Researcher: A phenylalanine sits on a strand of our target, a DUF2283 domain-containing protein from Gemmatimonadota. The binder is a nanobody, and both chains are numbered sequentially rather than by an antibody scheme.

Target: MPKDRAIFQDEQERSWLVEIQYGHPSPTELGIYAARFQCPEDPAEPVRVGFIQIDAIEQDDEEALRDALAESDPASAIG

Starting nanobody: EVQLLESGGGEVQPGGSLRLSCAASGFTSSIIFESWYRQAPGKQREWVSVIGSSGNAFYAESVKGRFTISRDNAKNTLYLQMSSLRAEDTAVYYCAKYTLRGTRSGRQYWGQGTLVTVKP

Backbone model:
């Protein structure tokens, strides 16, 4: 199975876990998957949701992971 | 500026039908897929339906056979046709559209929501 989670640091050196959310439809033939982001070091930081290209996880591409985090939304937010 | 505006919500009897609309403006990037979500009081937001740019549609198990997602590209409008409505379908319904931004990432844009109430 391809790697479906990664740990990376944001620009404030906080650790984040990103995980693919299977079952949410997305254009997977383009390598785009629904994902959740969690920051265990900051319990006040909400779980975030968004989409990510799987190659960013497979290659531990920290810039791509940070970009996806920046574009994510809090799971509790309705925009 | 991107704007998504839902409409078509309201009160309906069980077994009734409603059609939700989502008018979009301000997008400068291609929309990759479009979605409906809902959030009932005290519950987490859940996806309801997704339609891709090729027209392939997907549905949550709880709504299969009752809801139909569609798009009118000439009007830049996304629809959700809801039928056989049940009390558990009561929720605020949101449209969302996903575009690519930057390298290997994209952004989900959300509307304001429209309330659907199915009377007990």
């Amino acid at each position: 199975m391809p790697k479906d989670r990664a740990i990376f640091q944001d620009e404030q050196e906080r650790s984040w876990l990103v995980e693919i959310q299977y079952g949410h439809p997305s254009p997977t033939e383009l390598g785009i998957y629904a994902a959740r982001f969690q920051c265990p070091e900051d319990p006040a930081e909400p779980v975030r949701v968004g989409f990510i290209q799987i190659d960013a996880i497979e290659q531990d591409d920290e810039e791509a992971l940070r970009d996806a985090l920046a574009e994510s939304d809090p799971a509790s937010a309705i925009g | 500026e991107v704007q998504l505006l839902e409409s078509g919500g309201g009160e309906v009897q069980p077994g009734g039908s409603l059609r939700l609309s989502c008018a979009a403006s301000g997008f400068t990037s291609s929309i990759i897929f479009e979605s409906w979500y809902r959030q009932a009081p005290g519950k987490q937001r859940e996806w309801v339906s997704v339609i891709g740019s090729s027209g392939n549609a997907f549905y949550a198990e709880s709504v299969k056979g009752r809801f139909t997602i569609s798009r009118d590209n000439a009007k830049n409008t996304l629809y959700l046709q809801m039928s056989s409505l049940r009390a558990e379908d009561t929720a605020v319904y949101y449209c969302a559209k996903y575009t690519l931004r930057g390298t290997r990432s994209g952004r989900q844009y959300w509307g304001q929501g429209t309330l659907v109430t199915v009377k007990p």

Modeller: Every structure and binding change here is a computed prediction, unconfirmed by measurement. The starting nanobody, which has no reliable placement on the target, is our first working design. Each mutant is built from the working design and compared with it, and its mutations are dropped unless I say they are kept.

Researcher: What comes of serine 105 to lysine with arginine 107 to asparagine, in the binder's CDR3 loop?

Modeller: The mutant underperforms in silico. A positive charge moves two places along the loop, but neither version docks convincingly, so no contact explains the loss.

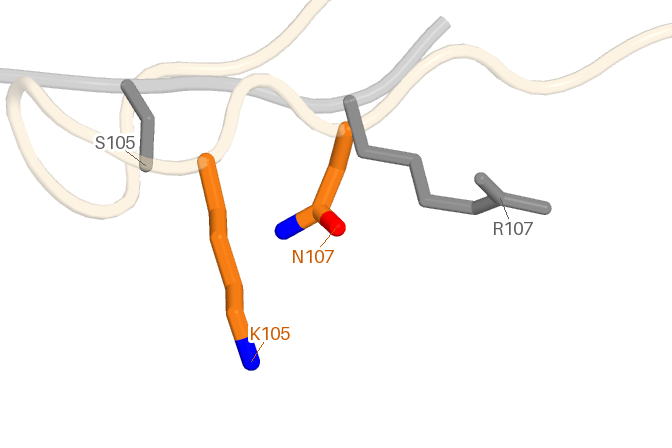
Serine 105 to lysine and arginine 107 to asparagine, with the old binder overlaid on the new pose: old side chains are gray, new ones orange and target residues blue, though none is near enough to appear here. Here and below, any dashes link polar atoms that lie close in one sampled model; the text counts only contacts that most of the models share.

Researcher: And arginine 104 to tyrosine with serine 105 to threonine?

Modeller: Predicted affinity is about level. A defined pose appears, with Tyr104 against the target's Gln53, Asp55 and Ala64, and Thr105 against its Asp67, but these contacts bring no clear advantage.

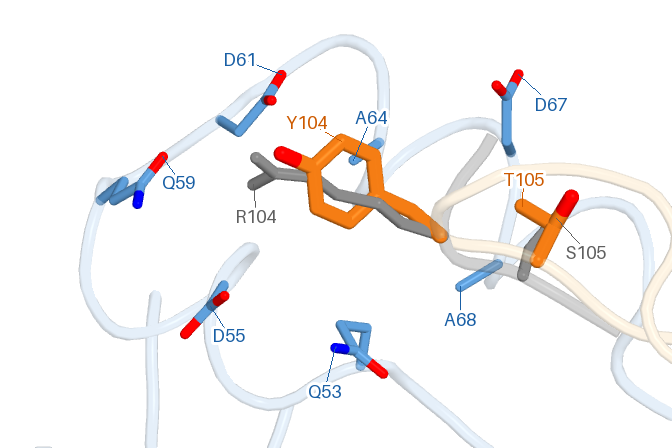
Arginine 104 to tyrosine and serine 105 to threonine, near target Gln53, Asp55, Ala64 and Asp67.

Researcher: What about glycine 52 to tyrosine in CDR2, with arginine 104 to lysine?

Modeller: The modelled interface improves, and both mutations are kept. The binder now has a settled pose. Tyr52 lies against the target's Ser26 and Pro27 and hydrogen-bonds to the Ser26 backbone. Lys104 runs along target Gln53 and Ala64, making a hydrogen bond to Gln59 and a salt bridge to Asp61. An aromatic ring suits a proline surface and an amine suits an acid, so either mutation could be responsible.

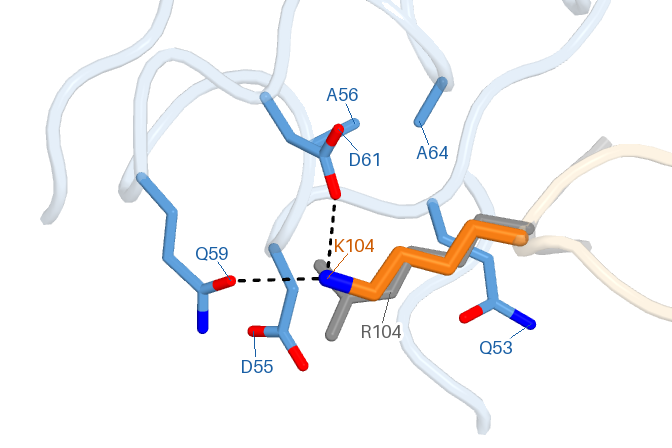
Arginine 104 to lysine, among target Gln53, Gln59, Asp61 and Ala64.

Researcher: How does serine 105 to valine with glutamine 108 to arginine fare?

Modeller: It comes out behind in the prediction. In CDR3, Ser105 rests on target Asp67 and Gln108 grazes Phe51, the target's strand phenylalanine. With both replaced, the pose becomes uncertain, and I cannot assign the loss to either.

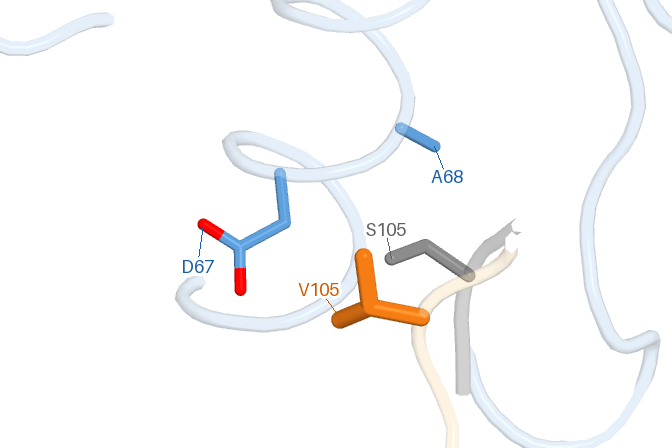
Serine 105 to valine, beside target Asp67 and Ala68.

Researcher: And glycine 106 to alanine with glutamine 108 to arginine?

Modeller: Predicted affinity falls. Gly106 only brushes target Glu71, as Gln108 does Phe51, yet the mutant has no dependable placement. Alanine may restrict the loop's backbone, though the arginine shared with the previous mutant could also matter.

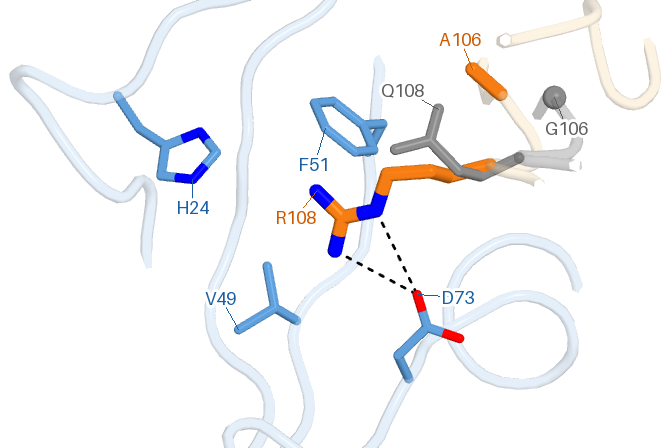
Glycine 106 to alanine and glutamine 108 to arginine, with target Val49, Phe51 and Asp73.

Researcher: What of phenylalanine 33 to methionine in CDR1, with tyrosine 98 to proline in CDR3?

Modeller: The modelled interface deteriorates sharply. Both original rings press on target Phe51, with Phe33 also reaching the target's Pro27 and Tyr98 its Ile32. The mutant no longer docks reliably. Losing both rings may be too much, and proline could distort the base of CDR3.

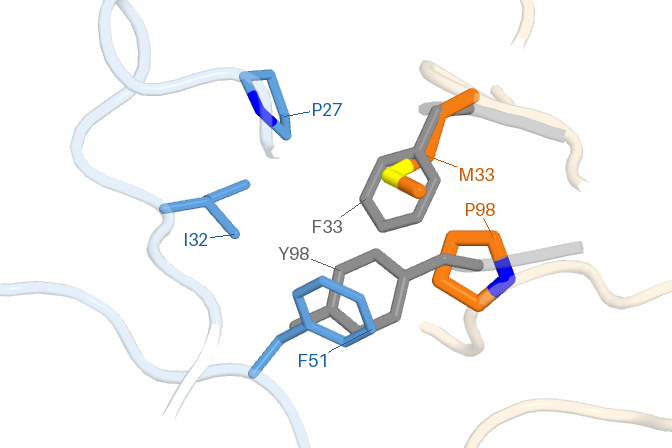
Phenylalanine 33 to methionine and tyrosine 98 to proline, overlaid on the earlier pose with target Pro27, Ile32 and Phe51.

Researcher: And tyrosine 98 to methionine with leucine 100 to glycine?

Modeller: This underperforms badly in silico. It replaces the ring lying on target Ile32 and Phe51, along with a leucine that skims the target's Ile32 and Gln53, and no clear pose remains. Less hydrophobic bulk and a looser loop are plausible causes.

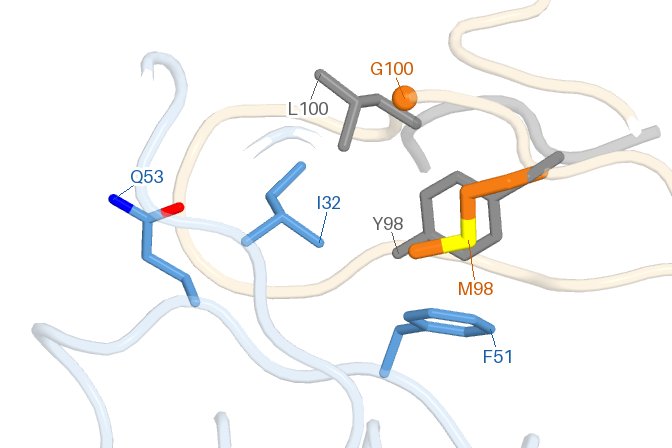
Tyrosine 98 to methionine and leucine 100 to glycine, near target Ile32, Phe51 and Gln53.

Researcher: What happens with phenylalanine 33 to glutamine and serine 105 to valine?

Modeller: The prediction is roughly a tie. Gln33 only grazes target residues 25 to 27 and Phe51, while Val105 extends the contact with target Asp67 to Ala68 and Glu71. The binder's Ile32 gains target Pro27 and Leu30, Tyr98 also gains Pro27, and Lys104 leaves Ala64. Gains and losses may cancel.

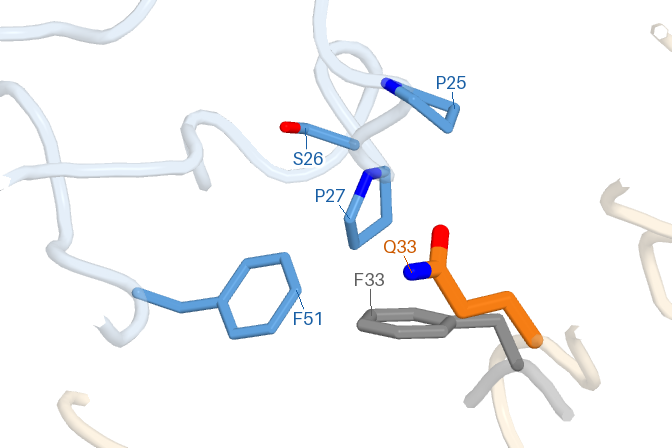
Phenylalanine 33 to glutamine, facing target Pro25, Ser26, Pro27 and Phe51.

Researcher: And tyrosine 52 to phenylalanine with glutamine 108 to histidine?

Modeller: Predicted affinity falls steeply, and the pose becomes unreliable. Phenylalanine lacks the hydroxyl that presumably makes Tyr52's hydrogen bond to the target's Ser26 backbone. That is a possible cause, but the change at 108, beside target Phe51, cannot be excluded.

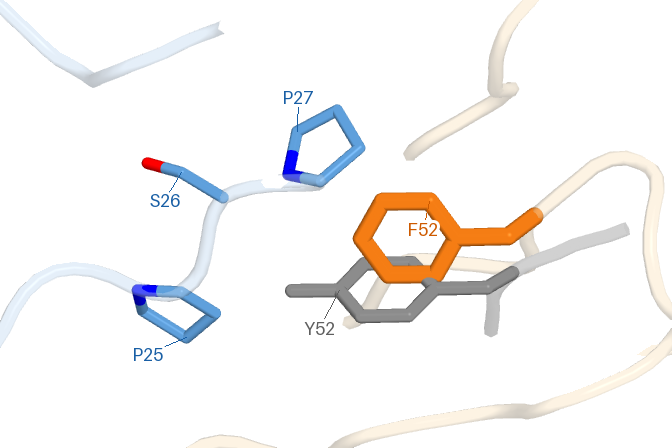
Tyrosine 52 to phenylalanine, beside target Pro25, Ser26 and Pro27.

Researcher: How about tyrosine 98 to valine with serine 105 to valine?

Modeller: This mutant outperforms in silico and becomes the working design. The pose shifts: Val98 holds target Phe51 but gives up the target's Ile32, while residue 105 moves from target Asp67 to Ile32, Phe51, Ile52 and Gln53. Valine suits that largely hydrophobic surface. Since Val105 brings no net gain in its earlier pairings, the smaller residue at 98 may be making room for it.

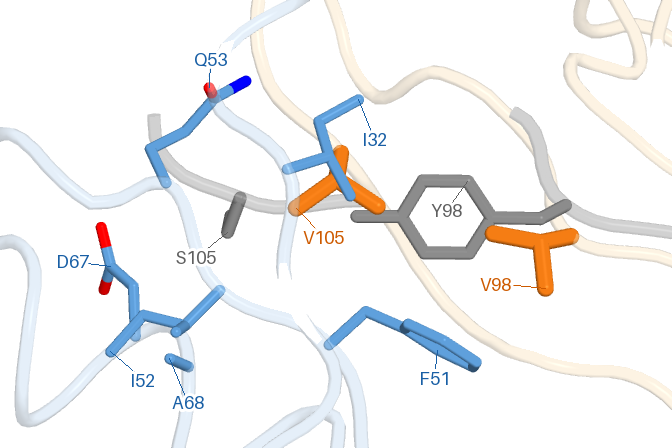
Tyrosine 98 to valine and serine 105 to valine, with target Ile32, Phe51, Ile52, Gln53 and Asp67.

Researcher: And threonine 103 to proline with glutamine 108 to arginine?

Modeller: Predicted affinity rises greatly, and both carry forward. Arg108 retains glutamine's contact with target Phe51 and adds a salt bridge to Asp73. Thr103 skims target Gln53, and Pro103 only adds a light touch on the target's Ile32, so any benefit there may lie in loop shape.

The pose shifts again. The binder's Phe33 moves from target Pro25's neighbourhood at Pro27 onto Pro25 itself, its Trp47 moves from Pro25 to His24, its Tyr52 gains Thr28, and its Tyr37 loses a hydrogen bond to His24. Arg108 also appears in two losing mutants, so its value probably depends on the surrounding loop.

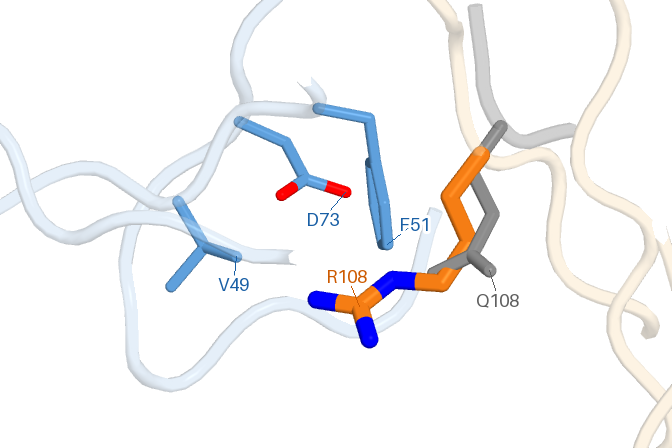
Glutamine 108 to arginine, near target Val49, Phe51 and Asp73.

Researcher: What about serine 30 to proline in CDR1, with alanine 57 to threonine in CDR2?

Modeller: They make little difference in the prediction. Neither position has a lasting contact with the target, before or after. Arg108 loses its bridge to target Asp73 without evident cost, which cautions against crediting that bridge alone for the previous gain.

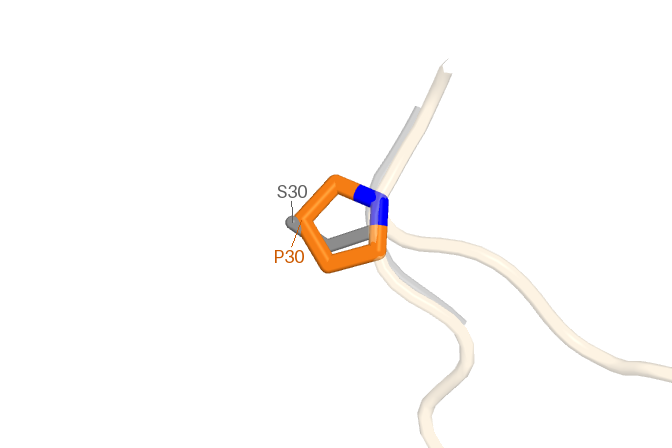
Serine 30 to proline, with no target residue near enough to show.

Researcher: And phenylalanine 33 to methionine with valine 105 to threonine?

Modeller: The modelled interface deteriorates. In the current pose Val105 lies along the target helix at Ala64, Asp67, Ala68 and Glu71, whereas Thr105 reaches only Asp67 and Ala68. Met33 keeps target Pro25 and Phe51 and trades Thr28 for Ser26 and Pro27. Nearby contacts rearrange, and Arg108 loses its salt bridge. Swapping a methyl for a hydroxyl may weaken the helix packing, though that change is not isolated.

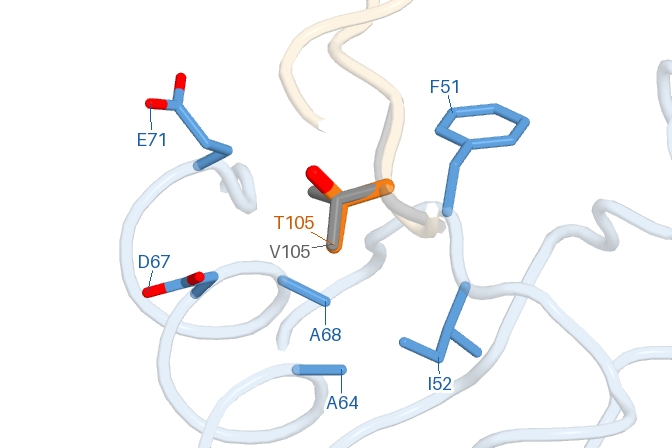
Valine 105 to threonine, beside target Ala64, Asp67, Ala68 and Glu71.

Researcher: What follows from proline 103 to tryptophan with glycine 106 to methionine?

Modeller: The mutant comes out behind in the prediction. Trp103 loses proline's light contacts and finds no stable partner. Gly106 makes a backbone-to-backbone hydrogen bond with target Phe51, which Met106 exchanges for packing against the target's Ile32, Phe51, Ile52 and Gln53. Contacts around target Pro25 and Pro27 also reshuffle. Extra bulk may be a poor substitute for backbone pairing.

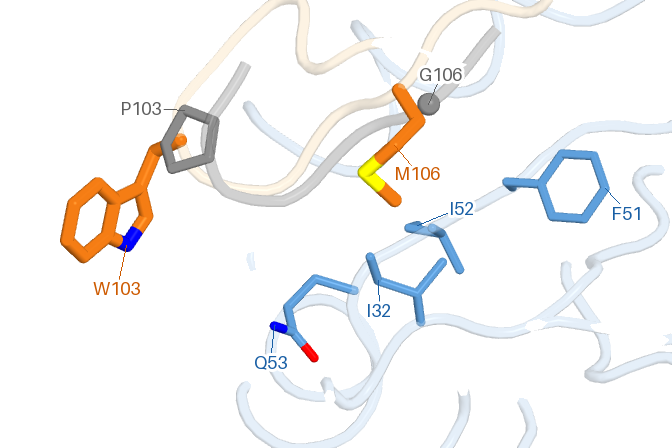
Proline 103 to tryptophan and glycine 106 to methionine, with target Ile32, Phe51, Ile52 and Gln53.

Researcher: And tyrosine 52 to asparagine with leucine 100 to isoleucine?

Modeller: There is a large fall in predicted affinity. Tyr52 covers target Ser26 and Thr28 and bonds to the Ser26 backbone, while Asn52 merely brushes Glu29. Leu100 rests on target Leu30, but Ile100 only skims the target's Ile32. New contacts from the binder's Phe33 and Trp47 do not compensate. Asparagine is probably too short to stand in for tyrosine, although both positions lose packing.

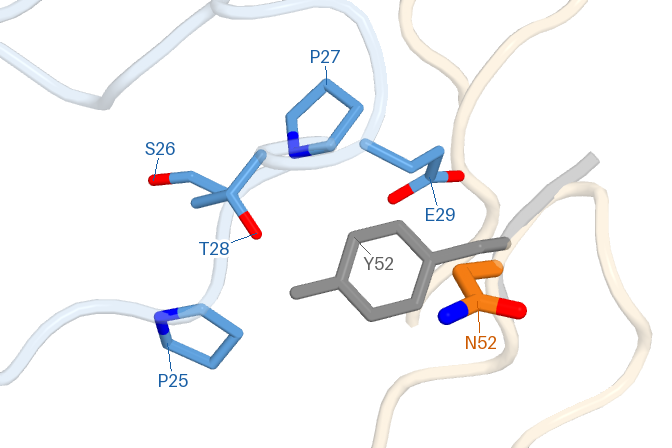
Tyrosine 52 to asparagine, along target residues Pro25 to Glu29.

Researcher: How does phenylalanine 33 to methionine do with phenylalanine 58 to glutamate, in CDR2?

Modeller: It comes out ahead in the prediction, and both join the working design. Met33 again keeps target Pro25 and Phe51 while exchanging Thr28 for Ser26 and Pro27. The binder's Ile32 gains Pro27, its Tyr52 moves there from Thr28, and its Trp47 returns from His24 to Pro25. A flexible side chain may follow this proline-rich loop well, but Met33 also occurs in losing mutants, alongside Pro98 or Thr105. Residue 58 has no persistent target contact in either form, so contacts cannot explain any part it plays.

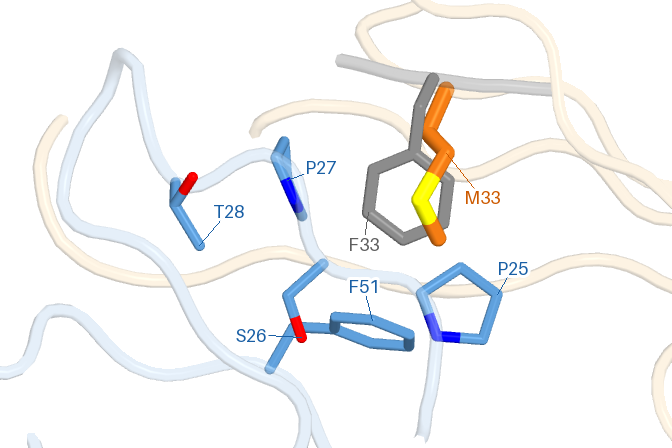
Phenylalanine 33 to methionine, among target Pro25, Ser26, Pro27, Thr28 and Phe51.

Researcher: And the binder's isoleucine 32 to leucine with threonine 99 to valine?

Modeller: Predicted affinity holds about steady. In CDR1, Leu32 keeps target Pro27 but loses Leu30, and the binder's framework Gln44 parts from target Gly79. Residue 99 engages the target in neither form. The lost contacts seem to matter little.

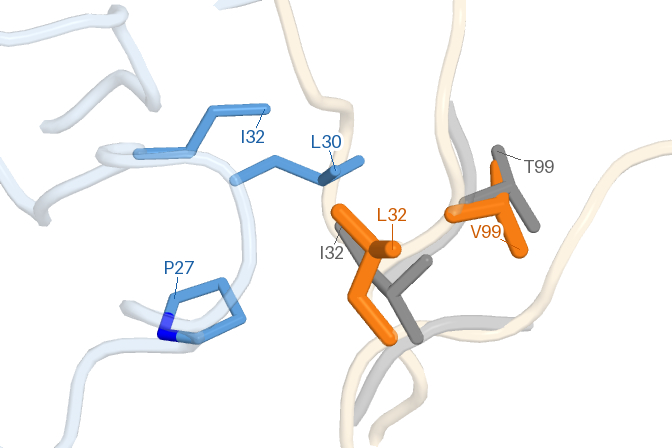
Binder isoleucine 32 to leucine and threonine 99 to valine, near target Pro27, Leu30 and Ile32.

Researcher: What about isoleucine 32 to leucine with serine 53 to glycine, in CDR2?

Modeller: The two designs perform alike in silico. The same contacts with target Leu30 and Gly79 disappear, as does Ser53's hydrogen bond to target Glu29. That bond may be worth little because water can satisfy both partners.

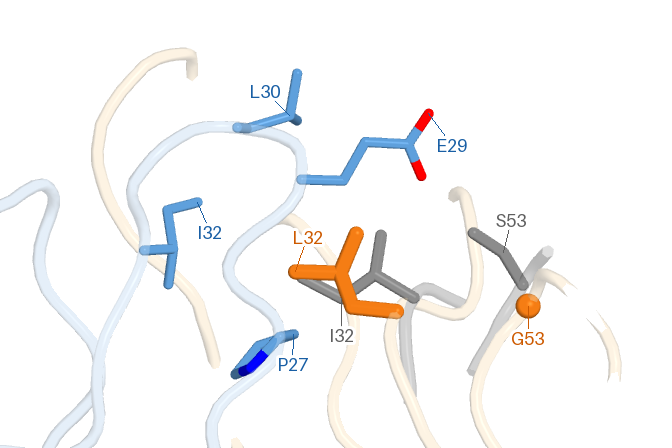
Binder isoleucine 32 to leucine and serine 53 to glycine, near target Pro27, Glu29 and Leu30.

Researcher: And arginine 101 to lysine with valine 105 to threonine, both in CDR3?

Modeller: The mutant underperforms in silico. Lys101 preserves arginine's packing and salt bridge with target Glu71. Thr105 keeps target Asp67 and Ala68 but loses Glu71, and Gln44 again leaves target Gly79. Both mutants that replace Val105 with threonine lose helix contact and fall behind, suggesting a preference for a nonpolar side chain in this pose.

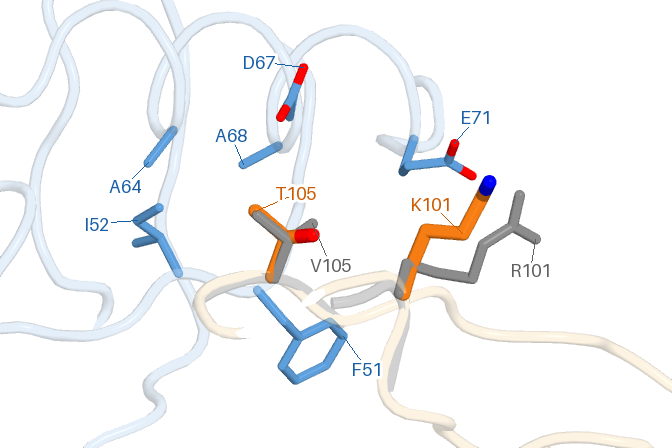
Arginine 101 to lysine and valine 105 to threonine, with target Asp67, Ala68 and Glu71.

Researcher: Which design is best overall?

Modeller: The working design carrying Met33, Tyr52, Glu58, Val98, Pro103, Lys104, Val105 and Arg108. It comes out far ahead of the start in the prediction, and its interface is modelled with confidence.

Its sequence: EVQLLESGGGEVQPGGSLRLSCAASGFTSSIIMESWYRQAPGKQREWVSVIYSSGNAEYAESVKGRFTISRDNAKNTLYLQMSSLRAEDTAVYYCAKVTLRGPKVGRRYWGQGTLVTVKP

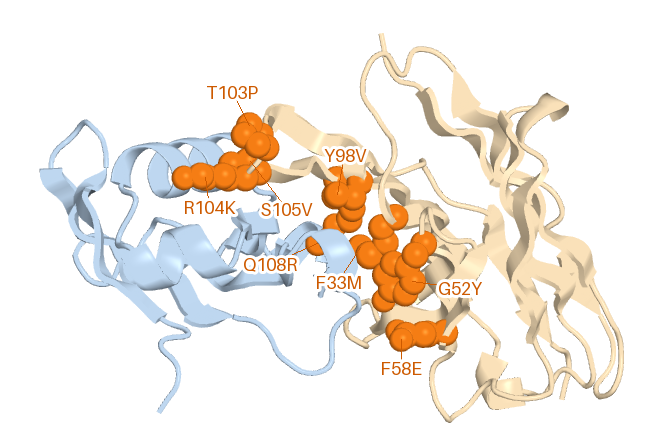
The whole final complex, with the target pale blue, the binder pale orange and the side chains that differ from the start as orange spheres.

Researcher: So what does this target want from a binder?

Modeller: The predictions favor surrounding target Phe51 with nonpolar surface, here from the binder's Met33, Val98 and the long side chain of Arg108. They also favor a CDR3 that pairs its backbone with that strand, Gly106 with target Phe51 and Lys104 with target Gln53, while a small hydrophobic residue at 105 meets the helix.

Positive side chains match the target's acids: Lys104 for Asp61, Arg101 and Arg107 for Glu71, and Arg108 for Asp73. The target loop from Pro25 to Pro27 takes hydrophobic and aromatic partners, namely the binder's Ile32, Met33, Trp47, Val50 and Tyr52. Framework residues Gln44, Arg45 and Trp110 meet the target's C-terminal end.

The predictions argue against replacing Tyr52, enlarging Gly106, turning Val105 into threonine, or putting proline at 98 or glycine at 100. Each warning comes from paired mutations, and a substitution that falls behind in one setting can come out ahead in another, so it is best judged in the pose it will occupy.